The target is the YkgJ family cysteine cluster protein from Caldithrix abyssi.

Target sequence: MADDFPIIEKTFAFRCTQCADCCTGDQTVFLNLFDLYKMAQYLQLNHTALLFSKKIVALKKDTQNDVYRPVIRFKSRPFKFCPFLINEWGENGKITGWCRLHPRHKPLVCSLAPVGVRFDAAEDSLQFLLVPPTDRCPGLKEAPVQILEEYLAPYQQEIAFQNLFFKVLECVKSNGWSAAQFQHNLYAFSLQKPFAETLEDILRVHCGTDRIS

Starting minibinder sequence: MFLEKMARAVEENPDVEEAKEELKRIAKEIVEFYRDNEEDEEVSYDKNDMLKIIQLFIETGDKELFLKLVRKFEE

This is the structural model for those sequences.
Amino acid sequence: MADDFPIIEKTFAFRCTQCADCCTGDQTVFLNLFDLYKMAQYLQLNHTALLFSKKIVALKKDTQNDVYRPVIRFKSRPFKFCPFLINEWGENGKITGWCRLHPRHKPLVCSLAPVGVRFDAAEDSLQFLLVPPTDRCPGLKEAPVQILEEYLAPYQQEIAFQNLFFKVLECVKSNGWSAAQFQHNLYAFSLQKPFAETLEDILRVHCGTDRIS
Amino acid sequence: MFLEKMARAVEENPDVEEAKEELKRIAKEIVEFYRDNEEDEEVSYDKNDMLKIIQLFIETGDKELFLKLVRKFEE
């Protein structure tokens, strides 16, 4: 059972302790199209293709859906770290980590942690799951109560953008595209126009209109 | 420079607790030295690695692992 995580109905307990564990090691941080836009914007790049050529982002095959999705490329020397992680030395003699992308350019999955978002095809709706960022995340222990609706409220537009990205993936998964074709066709776009217009163009091109065929 | 200092802290202090205290001082020096260059990707990785190596020693007291990680970082 791939998704044994409990469904969040109204509340959950969580507070990040900034231990940096979820930004360290063999982590997979999947990105959506808007995450690429935000990351490129932070880095003052005019095109998301540069995220790939600068080796900040890589592609990973999502074998469940037979598509390639962008991920943050963690660099190793001798430890793997997210390229945006900054470790500091705390008063308790332990690392305190923070993200350079915080708060406005952070990937959605990182901003919503520990809340996972899943599309429920049977209900045509979103499910919200409690997904520990790491097996022993200290932020889940004896933590204050969060109200899900309030926790998600700042991110409703980004969640909507992610849902449209998943629609695009559904439209193209049968095309038999290589990793390079996914990168070129979906993940390489200009920042010269508003992201919403780019997303509309991507939807139009790849999810089509019945009238053109 | 900091890697040599870290190695000496462990090698010159046979008592694990004394080595931990010296490494805590070195961790503060690392943070101070790199404070104004955190935006540089290579600087951030170097600082992140050194602090993690120190933290692992403070948690484990494992001198062999510590020195192995210091050598690997130099490669």

All structures and binding effects described here are computed predictions, not measurements.

Trial 1. What is your best estimate of whether the binder edits p.Lys24Asp + p.Ser44Val strengthen, weaken or preserve binding?

Prediction: They strengthen it, by this estimate. Binder Lys24 only grazes target Trp89, whereas Asp24 hydrogen-bonds to it, and binder Lys28 now rests against it too. Val44 gives target Ile86 a nonpolar partner where serine hardly made contact. Binder Glu39 loses a backbone hydrogen bond to target Arg100. Either edit could account for the gain, and both enter the working design.

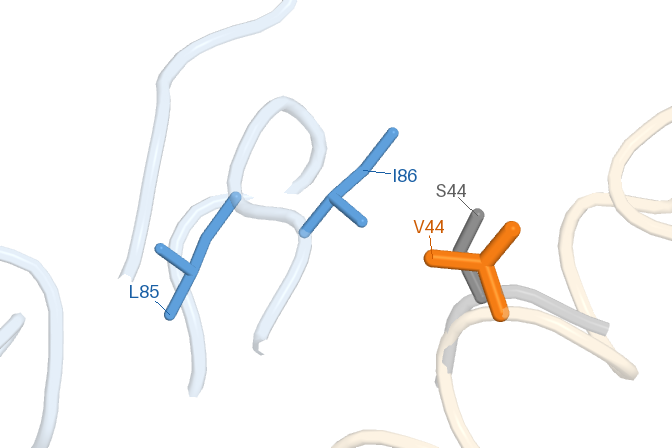
The p.Ser44Val edit beside target Leu85 and Ile86, with the old side chain gray, the new one orange and target residues blue. These views use one predicted model apiece and draw its polar contacts as dashes; the text follows the consensus of the predictions, so the two can differ.

Trial 2. Is binding to the target enhanced by p.Asp46Gln + p.Asn48Gln?

Prediction: No, modelled binding is diminished. Neutral Gln46 gives up the salt bridge to target Arg77. Gln48 still lies against target Phe81 and Asn87, but lacks asparagine's hydrogen bonds to the backbone of target Leu85 and Asn87, perhaps because the extra methylene misplaces the amide. The salt bridge from binder Lys47 to target Glu88 also goes. Neither edit is kept.

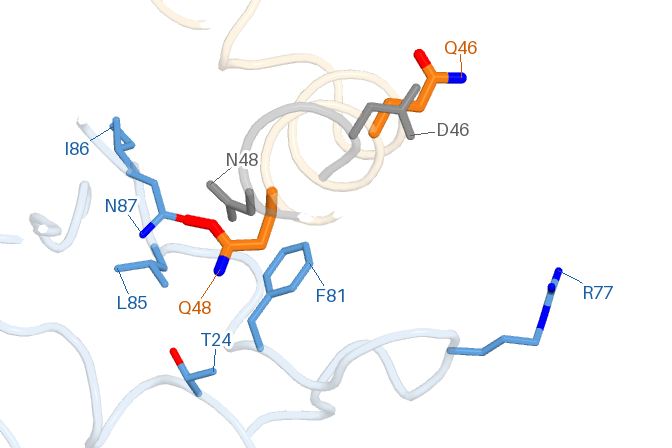
The p.Asp46Gln + p.Asn48Gln edits with target Arg77, Phe81, Leu85 and Asn87.

Trial 3. Would p.Asn48Leu leave binding unaffected?

Prediction: No, computed binding drops sharply. The binder can no longer be placed reliably, so its new contacts are unknown. Leucine resembles asparagine in size, but its side chain cannot hydrogen-bond to the backbone of target Leu85 and Asn87, which suggests that this site needs a precisely placed polar group. The working design keeps Asn48.

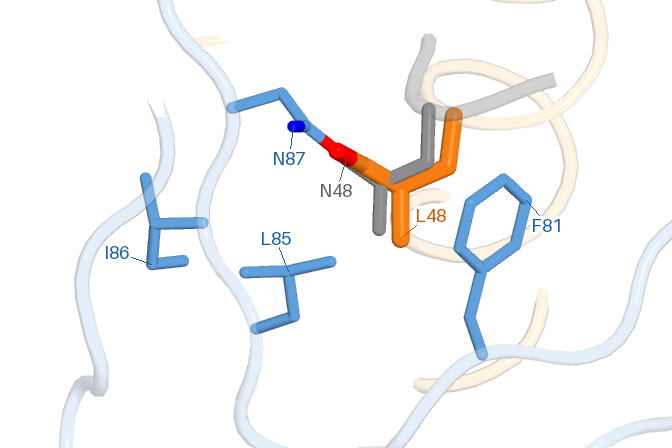
The p.Asn48Leu edit with target Phe81, Leu85, Ile86 and Asn87.

Trial 4. How, does p.Tyr45Pro + p.Lys47Tyr affect binding?

Prediction: It erodes predicted binding. Binder Tyr45 lies against target Lys75, Phe81 and Pro83, while binder Lys47 hydrogen-bonds to the backbone of target Asn87 and pairs with target Glu88. Neither replacement holds a lasting contact, and proline may also disturb the helix. Salt bridges to target Arg77 vanish, as does the hydrogen bond from binder Gln55 to the backbone of target Ile95. Both edits are discarded.

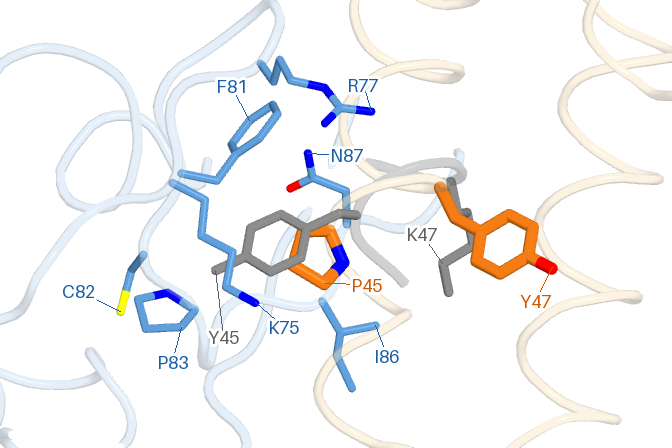
The p.Tyr45Pro + p.Lys47Tyr edits with target Lys75, Phe81, Pro83 and Asn87.

Trial 5. Is binding preserved, improved or reduced following p.Val44Phe + p.Leu56Tyr?

Prediction: Reduced, in the model. Binder Phe44 keeps valine's contact with target Ile86 and also reaches target Arg100. Tyr56, however, loses leucine's packing against target Phe79, and binder Gln55 loses its hydrogen bond to target Ile95. These losses may outweigh the added reach, though the edits are not tested apart. The working design is unchanged.

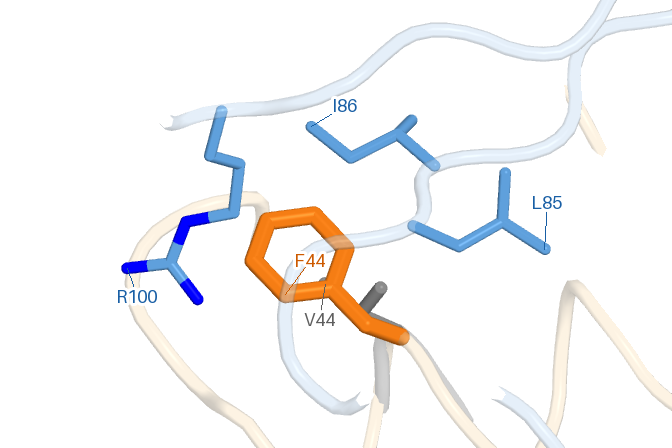
The p.Val44Phe edit with target Leu85, Ile86 and Arg100.

Trial 6. Is p.Leu51Met predicted to strengthen or weaken binding?

Prediction: It is predicted to weaken it. Binder Leu51 nestles among target Asn87, Glu88, Trp89 and Ile95. Methionine retains all but Glu88, and the bond from binder Gln55 to the target backbone disappears again. Both side chains are nonpolar, so leucine's branched shape probably fits better than a flexible, unbranched chain. Leu51 stays.

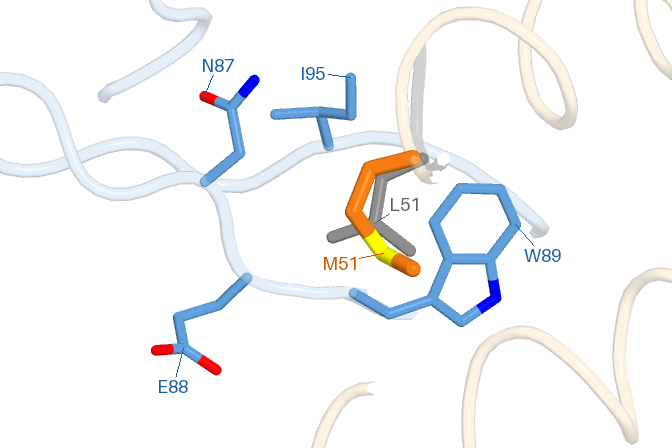
The p.Leu51Met edit among target Asn87, Glu88, Trp89 and Ile95.

Trial 7. By your best estimate, does p.Ile53Tyr + p.Ile54Leu strengthen, weaken or preserve binding?

Prediction: It weakens it, by this estimate. Binder Tyr53 adds target Pro78 to the existing Phe79 contact, and Leu54 meets target Trp89 as isoleucine does. Elsewhere, binder Lys28 leaves target Trp89 and binder Leu69 leaves target Phe79, so the new shapes may displace their neighbours. The pair is dropped.

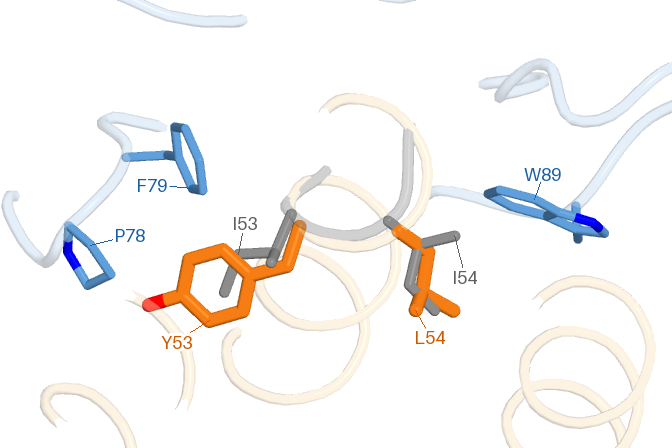
The p.Ile53Tyr + p.Ile54Leu edits with target Pro78, Phe79 and Trp89.

Trial 8. Is binding enhanced by p.Asp49Glu + p.Phe73Trp?

Prediction: No, computed binding is essentially unaltered. Binder Glu49 stays against target Pro78 and trades target Phe81 for Phe79, while Trp73 loses phenylalanine's contact with Pro78. Binder Tyr45 gains hydrogen bonds to the backbone of target Arg77 and Phe79. Gains and losses may cancel, and neither edit is carried forward.

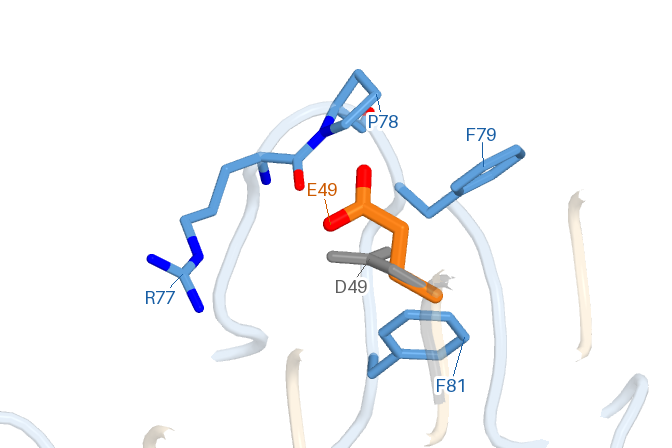
The p.Asp49Glu edit with target Arg77, Pro78, Phe79 and Phe81.

Trial 9. Would p.Asp49Ser leave binding unaffected?

Prediction: No, binding is expected to rise. Binder Asp49 presses against target Pro78 and Phe81, whereas serine merely brushes that loop, and binder Glu42 and Asp46 lose their salt bridges to target Arg77. The contacts do not explain the gain. One possibility is that a small neutral group is easier to hold beside nonpolar residues than either aspartate or glutamate. Ser49 joins the working design.

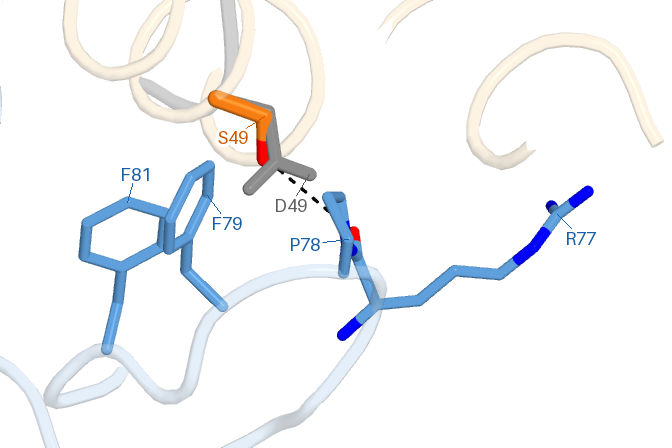
The p.Asp49Ser edit with target Arg77, Pro78, Phe79 and Phe81.

Trial 10. Briefly, what does p.Glu41Val + p.Glu75Asp do to binding?

Prediction: It erodes modelled binding. Binder Val41 exchanges glancing contacts with target Lys75 and Arg100 for packing against target Pro83, and Asp75 loses a faint contact with target Arg77. Some contacts form elsewhere, but binder Asn48 loses a backbone hydrogen bond to target Asn87, and binder Gln55 its bond to target Ile95. The cost may therefore be indirect. Both edits are set aside.

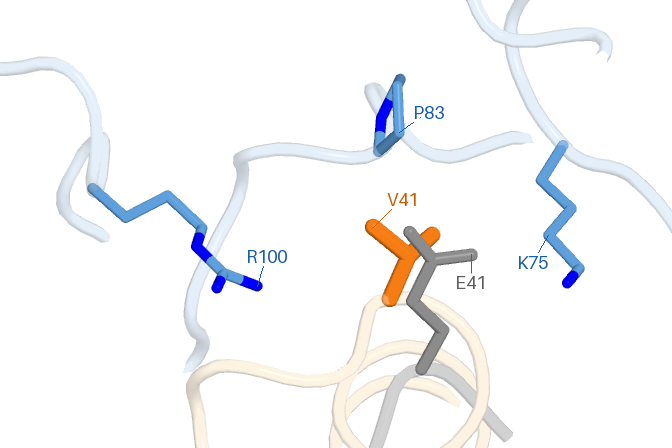
The p.Glu41Val edit with target Lys75, Pro83 and Arg100.

Trial 11. Is binding preserved, improved or reduced following p.Lys28Trp + p.Leu51Ala?

Prediction: Greatly reduced, in the model, with no reliable arrangement of the complex. In the working design, binder Lys28 and Leu51 both touch target Trp89, and Leu51 also meets target Asn87, Glu88 and Ile95. Alanine may leave a cavity there, or the bulky tryptophan may crowd the site; the trial cannot tell these apart. Neither is kept.

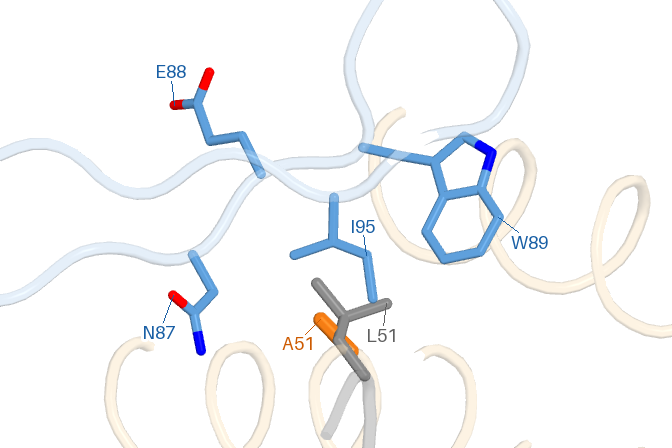
The p.Leu51Ala edit among target Asn87, Glu88, Trp89 and Ile95.

Trial 12. Is p.Glu38Tyr + p.Lys52Ile predicted to strengthen or weaken binding?

Prediction: Neither; predicted binding stays about the same. Tyr38, in a binder loop, keeps the contact with target Ile86, removes a negative charge near target Glu88, and adds packing against target Trp98 and a backbone hydrogen bond to Arg100. Ile52 adds target Phe81 to lysine's contacts with Phe79 and Ile95. Binder Leu56 leaves target Phe79, possibly offsetting these gains. The working design stays as it is.

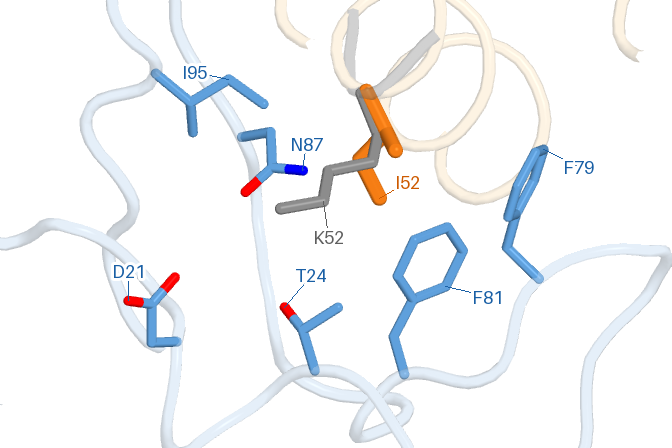
The p.Lys52Ile edit with target Phe79, Phe81, Asn87 and Ile95.

Trial 13. Would you estimate that p.Glu38Tyr + p.Phe73Leu strengthens, weakens or preserves binding?

Prediction: It strengthens it, by this estimate. Binder Tyr38 again replaces a charge near target Glu88 with a ring against target Ile86 and Trp98. Leu73 only skims target Pro78, where phenylalanine rested, while binder Tyr45 gains contact with target Ser76 and Phe79. Less repulsion and broader packing plausibly help, but Tyr38 brings no gain alongside Ile52, so it cannot take sole credit. Both edits enter the working design.

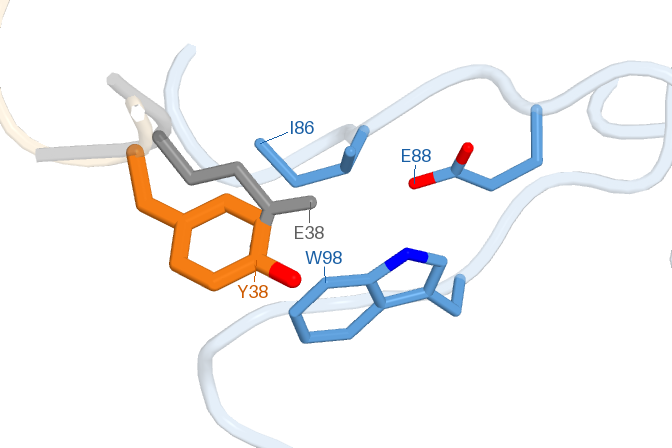
The p.Glu38Tyr edit with target Ile86, Glu88 and Trp98.

Trial 14. Is binding enhanced by p.Lys72Glu?

Prediction: No, predicted binding is essentially unaltered. Lysine and glutamate at this position in the binder's fourth helix both lean on target Pro78. The contact probably uses the hydrocarbon stem they share, leaving the charge unimportant. Lys72 is retained.

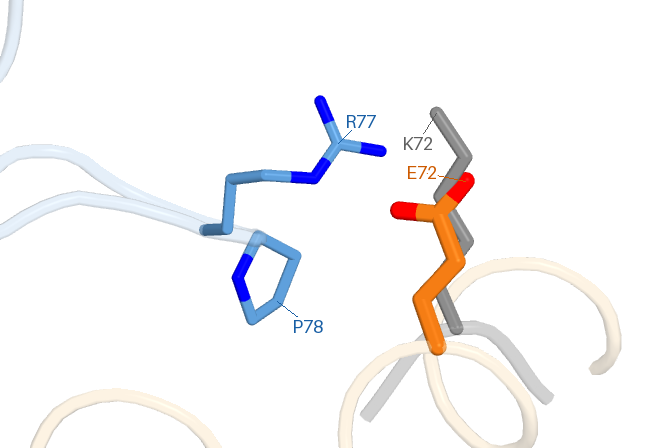
The p.Lys72Glu edit beside target Arg77 and Pro78.

Trial 15. Would p.Ile58Lys + p.Lys63Arg leave binding unaffected?

Prediction: Yes, essentially unaffected in the model. Binder Lys58 preserves isoleucine's contact with target Trp89 and adds a hydrogen bond to the backbone of target Gly93. Binder position 63 has no lasting target contact before or after, and binder Tyr45 slips from target Ser76 and Pro78. The new bond brings no evident net benefit, and neither edit is adopted.

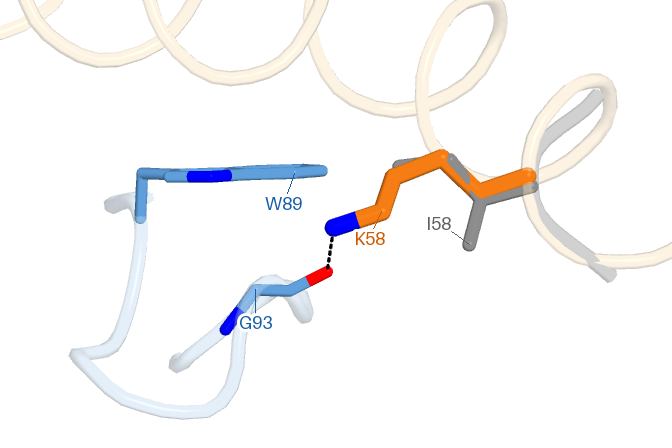
The p.Ile58Lys edit beside target Trp89 and Gly93.

Trial 16. How, in short, does p.Ile58Lys + p.Arg71Lys affect binding?

Prediction: It leaves computed binding as is. Binder Lys58 again keeps target Trp89 and bonds to target Gly93, while neither residue at binder position 71 engages the target. With no loss elsewhere this time, the new hydrogen bond may simply be worth little more than the bonds to water it replaces. The working design is unchanged.

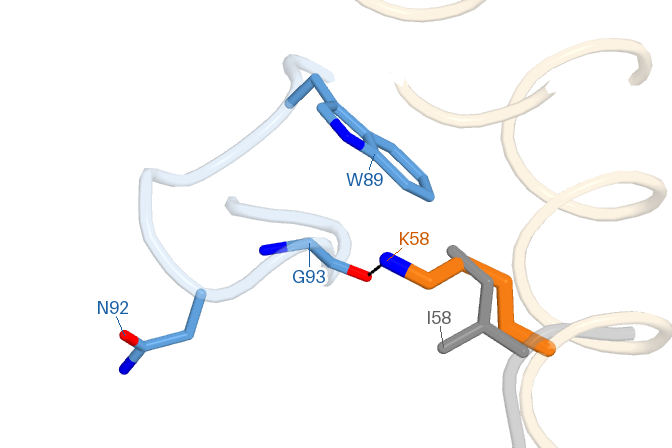
The p.Ile58Lys edit beside target Trp89, Asn92 and Gly93.

Trial 17. Is binding preserved, improved or reduced following p.Leu56Ile?

Prediction: Preserved, in the model. Both isomers sit against target Phe79, which suggests that a medium aliphatic side chain suffices at this binder position wherever it branches. Leu56 stays.

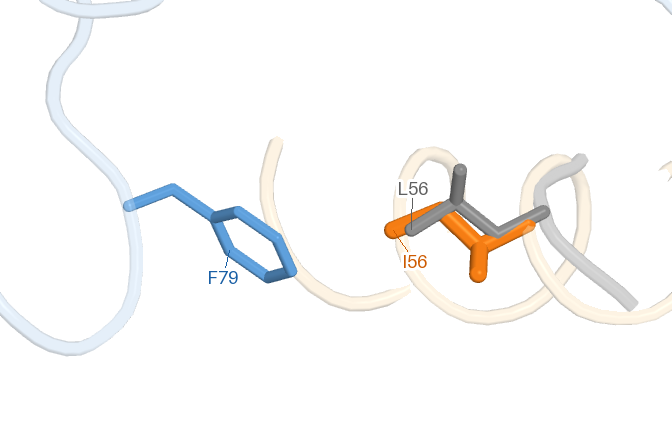
The p.Leu56Ile edit beside target Phe79.

Trial 18. Is p.Tyr45Val + p.Lys52Ile predicted to strengthen or weaken binding?

Prediction: It is predicted to weaken it. Binder Tyr45 spans the target loop from Lys75 to Phe81 and hydrogen-bonds to the backbone of Arg77 and Phe79. Valine touches only target Lys75, Arg77 and Phe81 and loses those bonds; new binder contacts with Arg77 apparently do not compensate. Ile52 meets target Phe79 and Ile95 just as lysine does, so the missing tyrosine is the likelier cause, though it is not isolated. Neither edit is kept.

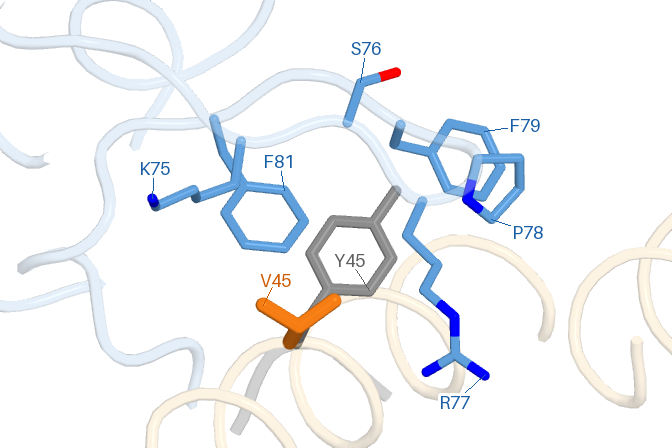
The p.Tyr45Val edit with target Lys75, Ser76, Arg77, Pro78, Phe79 and Phe81.

The best design overall is the working design from trial 13, carrying p.Lys24Asp + p.Glu38Tyr + p.Ser44Val + p.Asp49Ser + p.Phe73Leu. It is predicted to bind far better than the start, and its interface is modelled with confidence.

Final sequence: MFLEKMARAVEENPDVEEAKEELDRIAKEIVEFYRDNYEDEEVVYDKNSMLKIIQLFIETGDKELFLKLVRKLEE

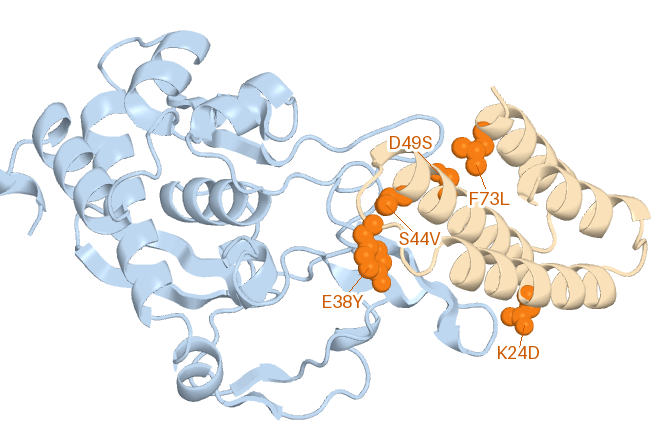
The final complex, with the target pale blue, the binder pale orange and side chains that differ from the start as orange spheres.

The predictions favor a binder whose third helix lies across the target's Leu85 to Trp89 strand and its Lys75 to Phe81 loop. On that helix, they favor the short amide of Asn48 for bonding to the strand's backbone, branched Leu51 against target Trp89 and Ile95, and Tyr45 for both covering and hydrogen-bonding to the loop. Binder Lys47 supplies a positive charge for target Glu88, and several variants with weaker predicted binding lose the bond from binder Gln55 to target Ile95. Aliphatic residues at binder positions 53 and 56 cover target Phe79, while those at 54 and 58 meet target Trp89.

Around this core, the predictions favor small, neutral serine at binder position 49. They also favor binder Asp24 bonding to target Trp89 together with Val44 against target Ile86, and binder Tyr38 against target Ile86 and Trp98 together with Leu73, although these gains are shown only as pairs. They argue against replacing Asn48 or Leu51, even with similar residues, and, less directly, against removing the ring at 45 or putting tyrosine at 53 or 56. Extra contacts are not enough in themselves: the predictions favor additions that leave the central packing and the hydrogen bonds to the target's backbone intact.